# A nanobody against a PadR family transcriptional regulator

The target was a PadR family transcriptional regulator from unclassified Candidatus Bathyarchaeota.

Target sequence: MLSDDCDIGDDLRRRLYRAFLDVFLLRLIDEEPRWGYRLMEILRDRYGLRVGPPVLYPLLSSLERRGMVEGFDVHVGGRRRKVYQLTSRGRAYMRRFREVVREALDL

Starting nanobody, numbered sequentially: DVQLVESGGGLVQPGGSLRLSCAASESNFRRYVMAWYRQGPGEQRELVAVILNKDETDYADSVKGRFTISRDNAKNMVYLLMSNLRPEDTAVYYCNRYKEGPWGQGTQVTVSS

Predicted structure:
Amino acid sequence: MLSDDCDIGDDLRRRLYRAFLDVFLLRLIDEEPRWGYRLMEILRDRYGLRVGPPVLYPLLSSLERRGMVEGFDVHVGGRRRKVYQLTSRGRAYMRRFREVVREALDL
Amino acid sequence: DVQLVESGGGLVQPGGSLRLSCAASESNFRRYVMAWYRQGPGEQRELVAVILNKDETDYADSVKGRFTISRDNAKNMVYLLMSNLRPEDTAVYYCNRYKEGPWGQGTQVTVSS
């Protein structure tokens, strides 16, 4: 048994997550609303992805422009933090993604 | 339509505690940011606490450390546990989605000796 088999699984996983980062962001937000800064932590902790602000925020902005998420500011105690909620269009996009993957892989 | 029913208010002495409840009729409840607001006599409605999920909450400085917001997504409920109450906390308390929405009647909390 070679450690390479474990490394292959991890490599494929990371490649999948990076290729469809927008879908995995939508998955996280679909579970529950999230602070924008928490998304970076969750991507690291759950998926092993180190995604910084220069990659994350343009992607979130794109998803917002496409109507997949709603981003808005929450002001509490003099602090302003951006939060994201999934829209019905974002949920539909995720359903369509699942269909496309199923078709592509004959599942 | 969304309906929000607040309850659990009452008269309490300073230093006392109350737990407010909010029942929401809403599909996809777990996907909404929920909040508690309050409006004192002659004052504007102010944000008290927000909850995104069980681990991600925030509070106005005036209530931090004394109030705890929580939610039960299976029952479509939001709660506000208020401890160490002060006369300044006297207000009608409202529950809603963080951004504007229809307001319920609220629940009165009165803190007096």
């Amino acid at each position: 048994m070679l450690s390479d088999d474990c490394d292959i699984g991890d490599d494929l996983r990371r490649r999948l997550y990076r290729a469809f980062l927008d879908v995995f962001l939508l998955r996280l937000i679909d579970e529950e609303p999230r602070w924008g800064y928490r998304l970076m932590e969750i991507l690291r902790d759950r998926y092993g992805l180190r995604v910084g602000p220069p990659v994350l925020y343009p992607l979130l902005s794109s998803l917002e422009r496409r109507g997949m998420v709603e981003g808005f500011d929450v002001h509490v105690g003099g602090r302003r933090r951006k939060v994201y909620q999934l829209t019905s269009r974002g949920r539909a996009y995720m359903r369509r993604f699942r269909e496309v993957v199923r078709e592509a892989l004959d599942l | 339509d969304v309906q929000l029913v607040e309850s659990g208010g009452g008269l309490v002495q300073p230093g006392g505690s109350l737990r407010l409840s909010c029942a929401a009729s809403e599909s996809n409840f777990r996907r909404y940011v929920m909040a508690w607001y309050r409006q004192g006599p002659g004052e504007q409605r102010e944000l008290v606490a927000v909850i995104l999920n069980k681990d991600e909450t925030d509070y106005a400085d005036s209530v931090k450390g004394r109030f705890t917001i929580s939610r039960d997504n299976a029952k479509n409920m939001v709660y506000l546990l208020m401890s160490n109450l002060r006369p300044e906390d006297t207000a009608v308390y409202y529950c809603n989605r963080y951004k504007e929405g229809p307001w319920g009647q609220g629940t009165q909390v009165t803190v007096s000796s």

All structures and binding outcomes here were computed, and none was tested experimentally.

## The CDR loops and the target's strands

The first design was R30K/Y98D, or R30->K/Y98->D in the notation used below. Binder R30 (CDR1) had hydrogen-bonded to the backbone of target D30 and E31. Binder Y98 (CDR3) had rested on target F72 and V74 and bonded to the backbone of D73 and H75. The pair appeared to impair modeled binding, and no reliable pose emerged. A carboxylate probably suited that nonpolar patch poorly.

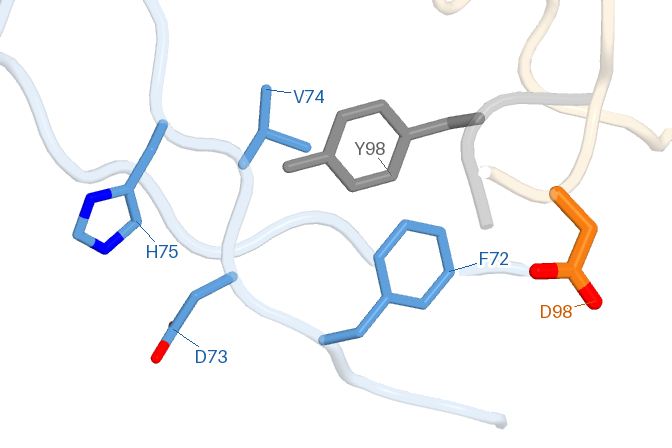
Y98->D overlaid on the earlier pose near target F72, V74 and H75, with the old side chain gray, the new one orange and target residues blue. The close-ups each come from a single predicted structure, whose polar contacts are dashed; a bond that most other predictions lack is treated as absent in the text.

In Y32->S/D58->N, binder Y32 (CDR1) had grazed target P33 and Q85, while binder D58 (CDR2) had touched target V76 and formed salt bridges with R79 and R81. Predicted affinity fell sharply. The complex could not be placed with confidence, leaving each substitution's share unknown.

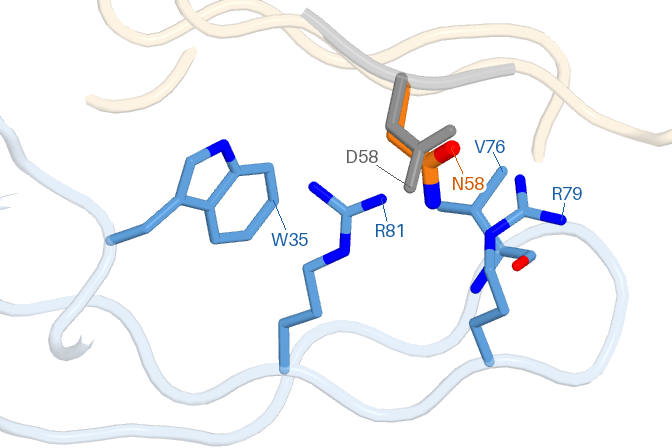
D58->N overlaid on the earlier pose near target V76, R79 and R81.

L52->E/D58->Y replaced the same aspartate along with binder L52 (CDR2), which had lain against target P33, R34, W35 and V83. The predicted outcome was a large loss of affinity, with no dependable pose. Putting a charge among those mostly nonpolar contacts was a plausible cause.

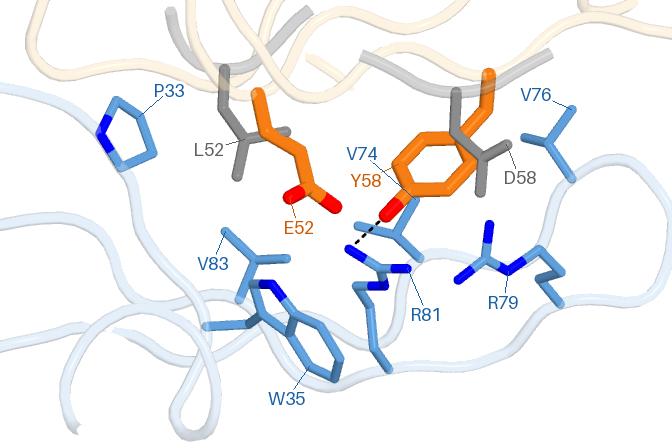
L52->E/D58->Y with target P33, W35, R79, R81 and V83.

Y98->L/K99->R changed two CDR3 residues: the tyrosine on target F72 and V74, and a lysine with no steady contact. Modeled binding was about preserved, and the starting sequence remained the best design so far. Binder L98 kept both nonpolar contacts without the hydrogen bonds, and R99 reached target F72. Those bonds seemed dispensable, unless the arginine compensated.

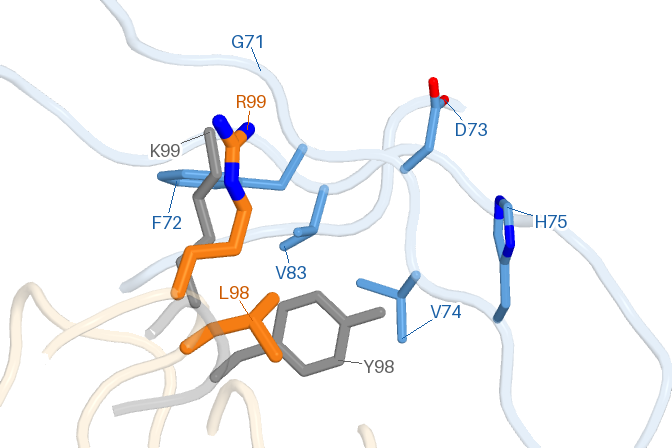
Y98->L/K99->R with target F72, D73, V74 and H75.

## CDR2 and the target's arginines

Y32->S/D58->Q again replaced the binder tyrosine grazing target P33 and Q85 and the aspartate paired with target R79 and R81. It was predicted to destabilize binding and gave no trustworthy pose. Both designs containing S32 had lost ground, so the tyrosine may have supported the binder's own loop.

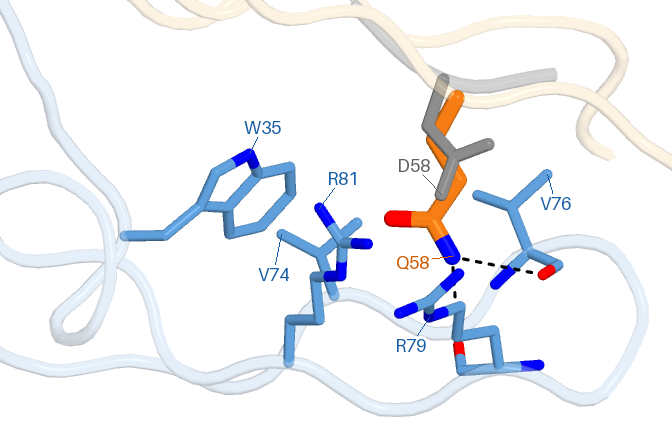
D58->Q with target V76, R79 and R81.

N28->D/E56->D/D58->G also removed that aspartate. Binder N28 (CDR1) had only brushed target R91, and binder E56 (CDR2) had contacted target W35 and formed a salt bridge with R38. Put simply, the binder was expected to stick more tightly, and this became the best design so far.

Binder D28 gained a salt bridge with target R91, D56 kept the W35 contact and R38 bridge, and G58 just skimmed V76. The bridges from position 58 were evidently not essential, although no single substitution could be credited.

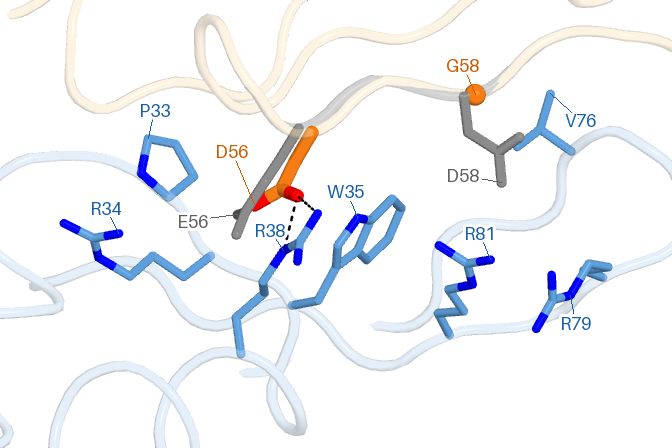
E56->D/D58->G with target W35, R38, V76, R79 and R81.

D56->E/K99->R lengthened the binder acid beside target W35 and R38 and replaced a lysine that now touched target F72. It appeared to impair modeled binding severely. Binder R99 kept the F72 contact, while E56 hydrogen-bonded to target W35 and still touched R38 but lost the salt bridge. Since R99 had been tolerated in one earlier pair, the longer acid was the likelier cause.

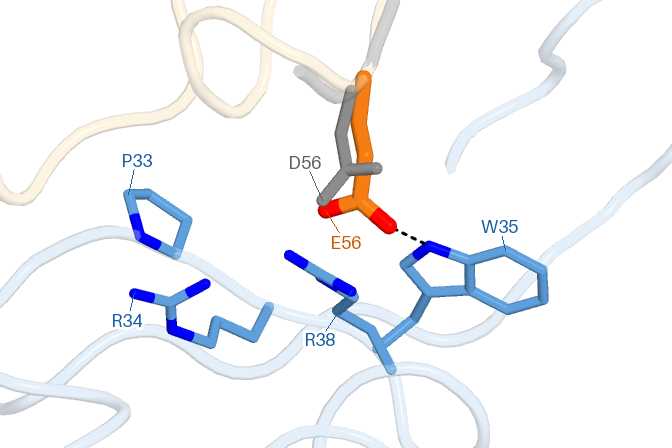
D56->E with target R34, W35 and R38.

## The patches around target P33 and F72

L52->I/Y98->H altered the binder leucine on target P33, R34, W35 and V83, and the tyrosine on target F72 and V74 that bonded to the H75 backbone. It seemed to diminish predicted affinity. Binder I52 touched target P33, V74 and V83 but left R34 and W35, and H98 lost the backbone bond. Binder D56 traded its packing against W35 for a hydrogen bond, so poorer coverage of that tryptophan may have mattered.

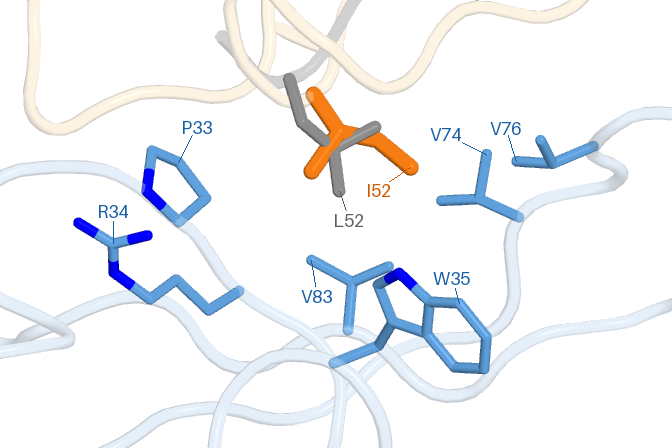
L52->I with target P33, W35, V74 and V83.

In N53->D/Y98->F/K99->R, binder N53 (CDR2) had touched target E32 and hydrogen-bonded to the P33 backbone. Both CDR3 residues had contacted target F72, with Y98 also reaching V74 and H75. The prediction was a large loss of affinity, without a credible pose. An acid beside target E32 was one suspect among the three changes.

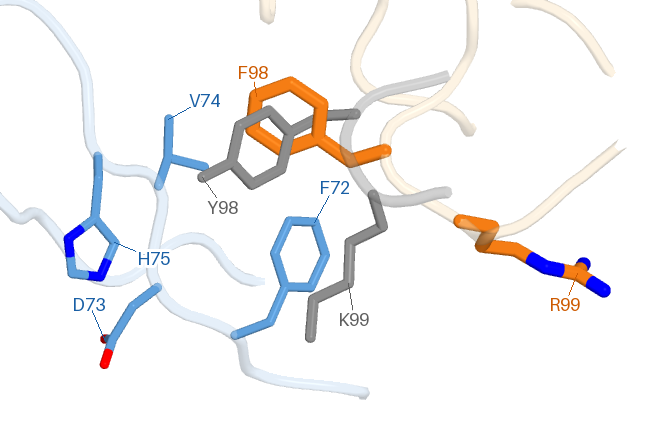
Y98->F/K99->R overlaid on the earlier pose near target F72, V74 and H75.

L52->P/Y98->L replaced the binder's leucine in the target P33/W35 patch and its tyrosine on target F72 and V74. Predicted binding improved, making this the best design so far. Binder P52 retained target P33, W35 and V83, and L98 retained F72 and V74.

Elsewhere, binder V50 moved from target V74 to W35 and binder D61 bonded to the target G78 backbone. Binder V33 and L47 lost target F72 and V76, respectively. Proline may have stiffened CDR2 in a useful shape, but its effect was not isolated.

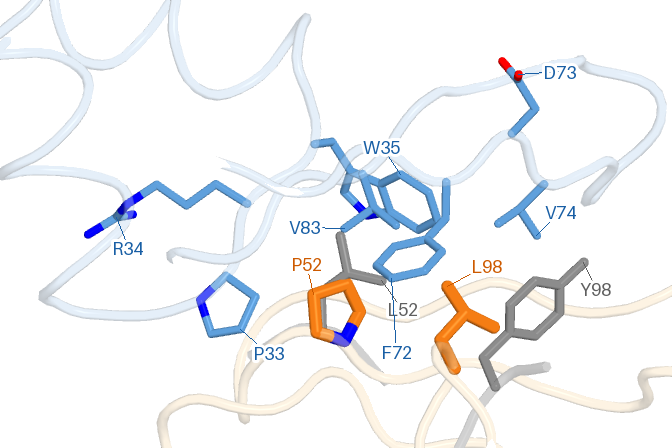
L52->P/Y98->L with target P33, W35, F72, V74 and V83.

R30->K/V33->A changed CDR1. Binder R30 had bonded to the backbone of target D30 and E31, while binder V33 had contacted target P33, V83 and Q85. The pair was predicted to stabilize binding and was carried forward as the best design so far.

Binder K30 only brushed target E31, E32 and P33. Binder A33 kept target P33 and a backbone hydrogen bond to Q85, and binder L98 now reached target V83. The smaller alanine may have let the surfaces settle closer. This result also pointed to D98, rather than K30, as the first design's problem.

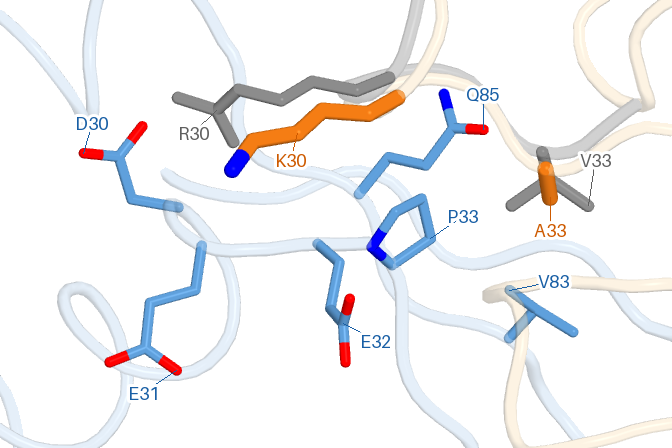
R30->K/V33->A with target D30, E31, P33, V83 and Q85.

P52->D/N53->K put charges where the binder's proline had met target P33, W35 and V83 and its asparagine had met target E32 and P33. The binder was expected to stick far less tightly, and its pose was unresolved. Lysine might have complemented target E32, but an acid at binder position 52 probably again clashed with its nonpolar surroundings.

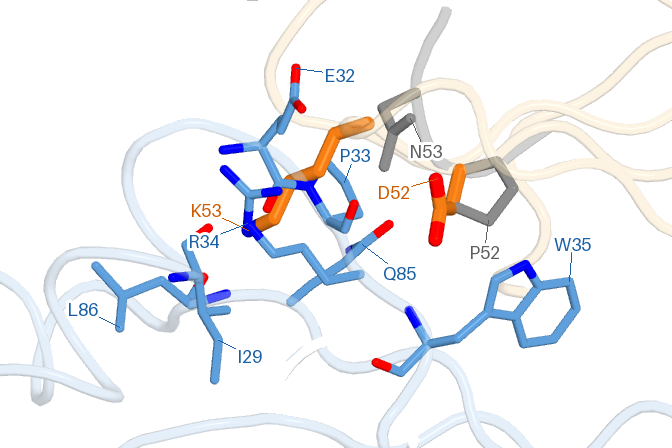
P52->D/N53->K overlaid on the earlier pose near target E32, P33 and W35.

## CDR1, CDR2 and their neighboring contacts

K30->Y/R31->M replaced the lightly engaged binder lysine and an arginine that had formed a salt bridge and backbone hydrogen bond with target D30, despite lying near target R91. It appeared to impair modeled binding. Binder Y30 only skimmed target D30 through P33, and M31 lay against R91. Losing the bonds to D30 probably outweighed any relief from charge repulsion.

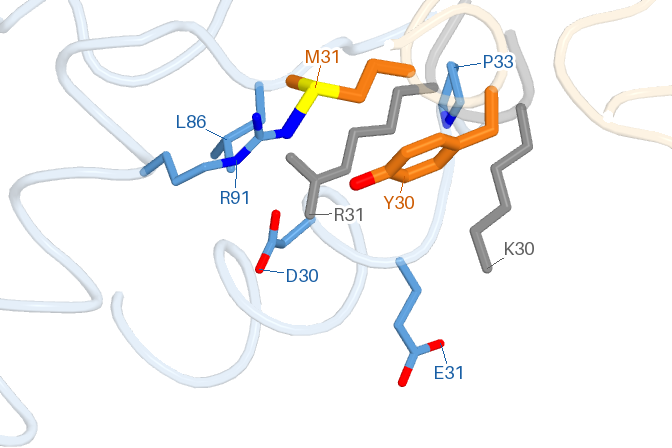
K30->Y/R31->M with target D30, E31, P33 and R91.

In Y59->F/L98->F, binder Y59 (CDR2) had shared a backbone-to-backbone hydrogen bond with target G77, and binder L98 had covered target F72, V74 and V83. Predicted affinity dropped steeply. Both phenylalanines kept those contacts, and only the contact between binder K99 and target E70 disappeared. The contacts did little to explain so large a loss.

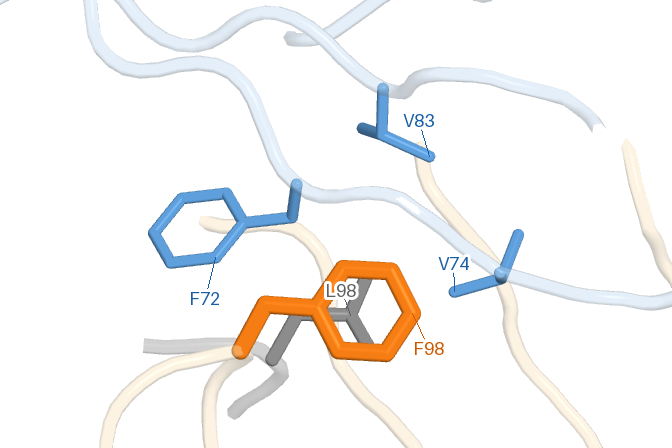
L98->F with target F72, V74 and V83.

R31->Q/A33->S replaced the binder arginine paired with target D30 and the alanine against target P33 and Q85. The predicted outcome was a large loss of affinity, with no convincing pose. Glutamine could not supply the salt bridge, and serine may have been too polar for the site.

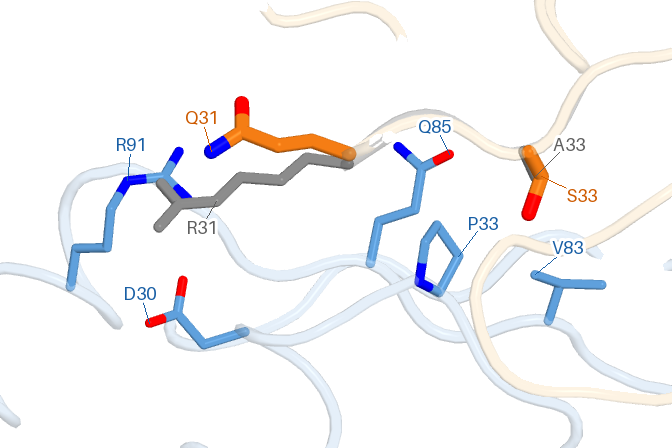
R31->Q/A33->S overlaid on the earlier pose near target D30, P33, Q85 and R91.

A33->S/P52->E changed two binder residues that had both touched target P33, the proline also meeting W35 and V83. Modeled binding was greatly impaired, and the binder had no reliable placement. Like the earlier designs with an acid at position 52, this suggested that the patch favored nonpolar partners.

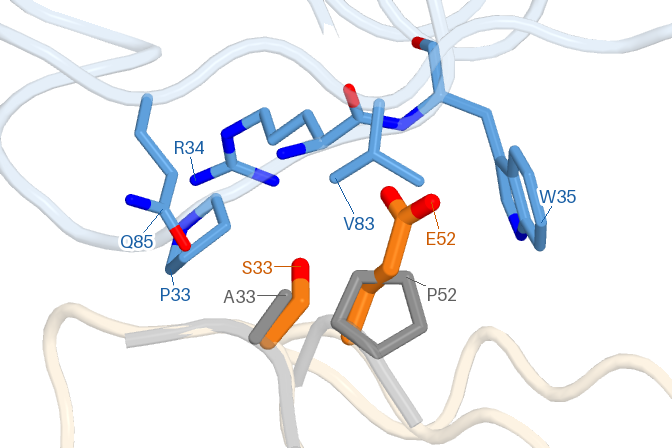
A33->S/P52->E overlaid on the earlier pose near target P33, W35, V83 and Q85.

N53->D/Y59->A replaced the binder asparagine beside target E32 and P33 and the tyrosine whose backbone bonded to target G77. It was predicted to destabilize binding strongly. Binder D53 gained a salt bridge with target R34, but lost the P33 hydrogen bond and sat near the like-charged E32.

Binder A59 kept the G77 bond, D56 gained hydrogen bonds to target W35 and Y37, and D55 was no longer close to E32. These apparent gains may have been outweighed by the unfavorable setting of D53 or by the loss of the tyrosine side chain.

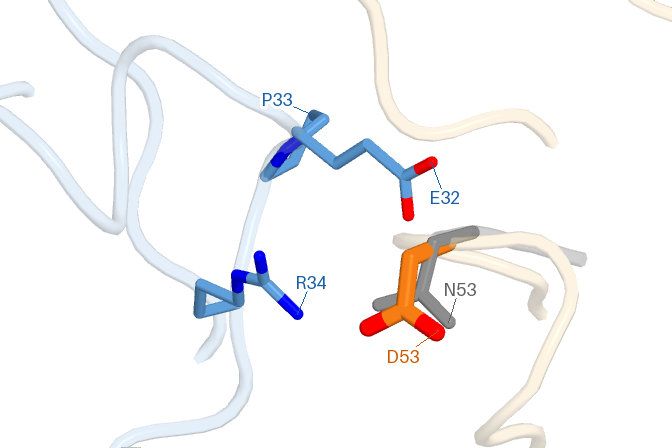
N53->D with target E32, P33 and R34.

## The whole interface

The best design overall carried N28->D/R30->K/V33->A/L52->P/E56->D/D58->G/Y98->L. It had a confidently modeled interface and far better predicted binding than the starting nanobody.

Final sequence: DVQLVESGGGLVQPGGSLRLSCAASESDFKRYAMAWYRQGPGEQRELVAVIPNKDDTGYADSVKGRFTISRDNAKNMVYLLMSNLRPEDTAVYYCNRLKEGPWGQGTQVTVSS

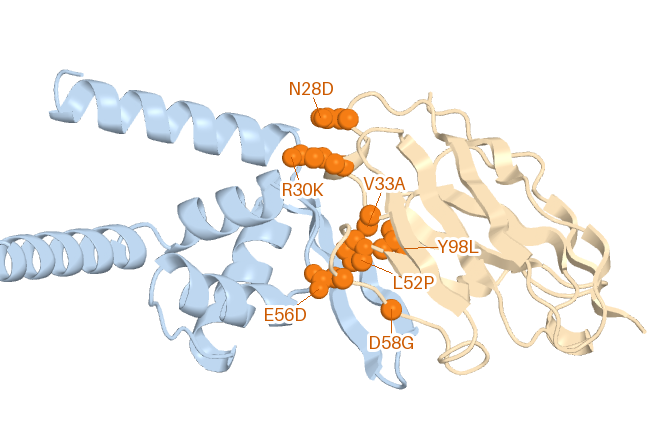
The final complex, with the target pale blue, the binder pale orange and side chains that differ from the start as orange spheres.

For this target, the predictions favored compact nonpolar side chains at the center: binder A33 against target P33, binder V50 and P52 against W35, and binder L98 across F72, V74 and V83.

Around them, they favored binder R31 paired with target D30, a short acid at binder position 56 paired with target R38, and neutral binder N53 bonded to the target P33 backbone. Binder K99 paired with target E70, and binder Y59 and D61 held the backbone of target G77 and G78. The salt bridge from binder D28 to target R91 was not among the final contacts.

The predictions argued against acids at binder positions 52, 53 and 98, serine at 32 or 33, phenylalanine at 98, and replacing R31 or Y59. Because every design combined substitutions, these preferences remained inferences about the individual positions.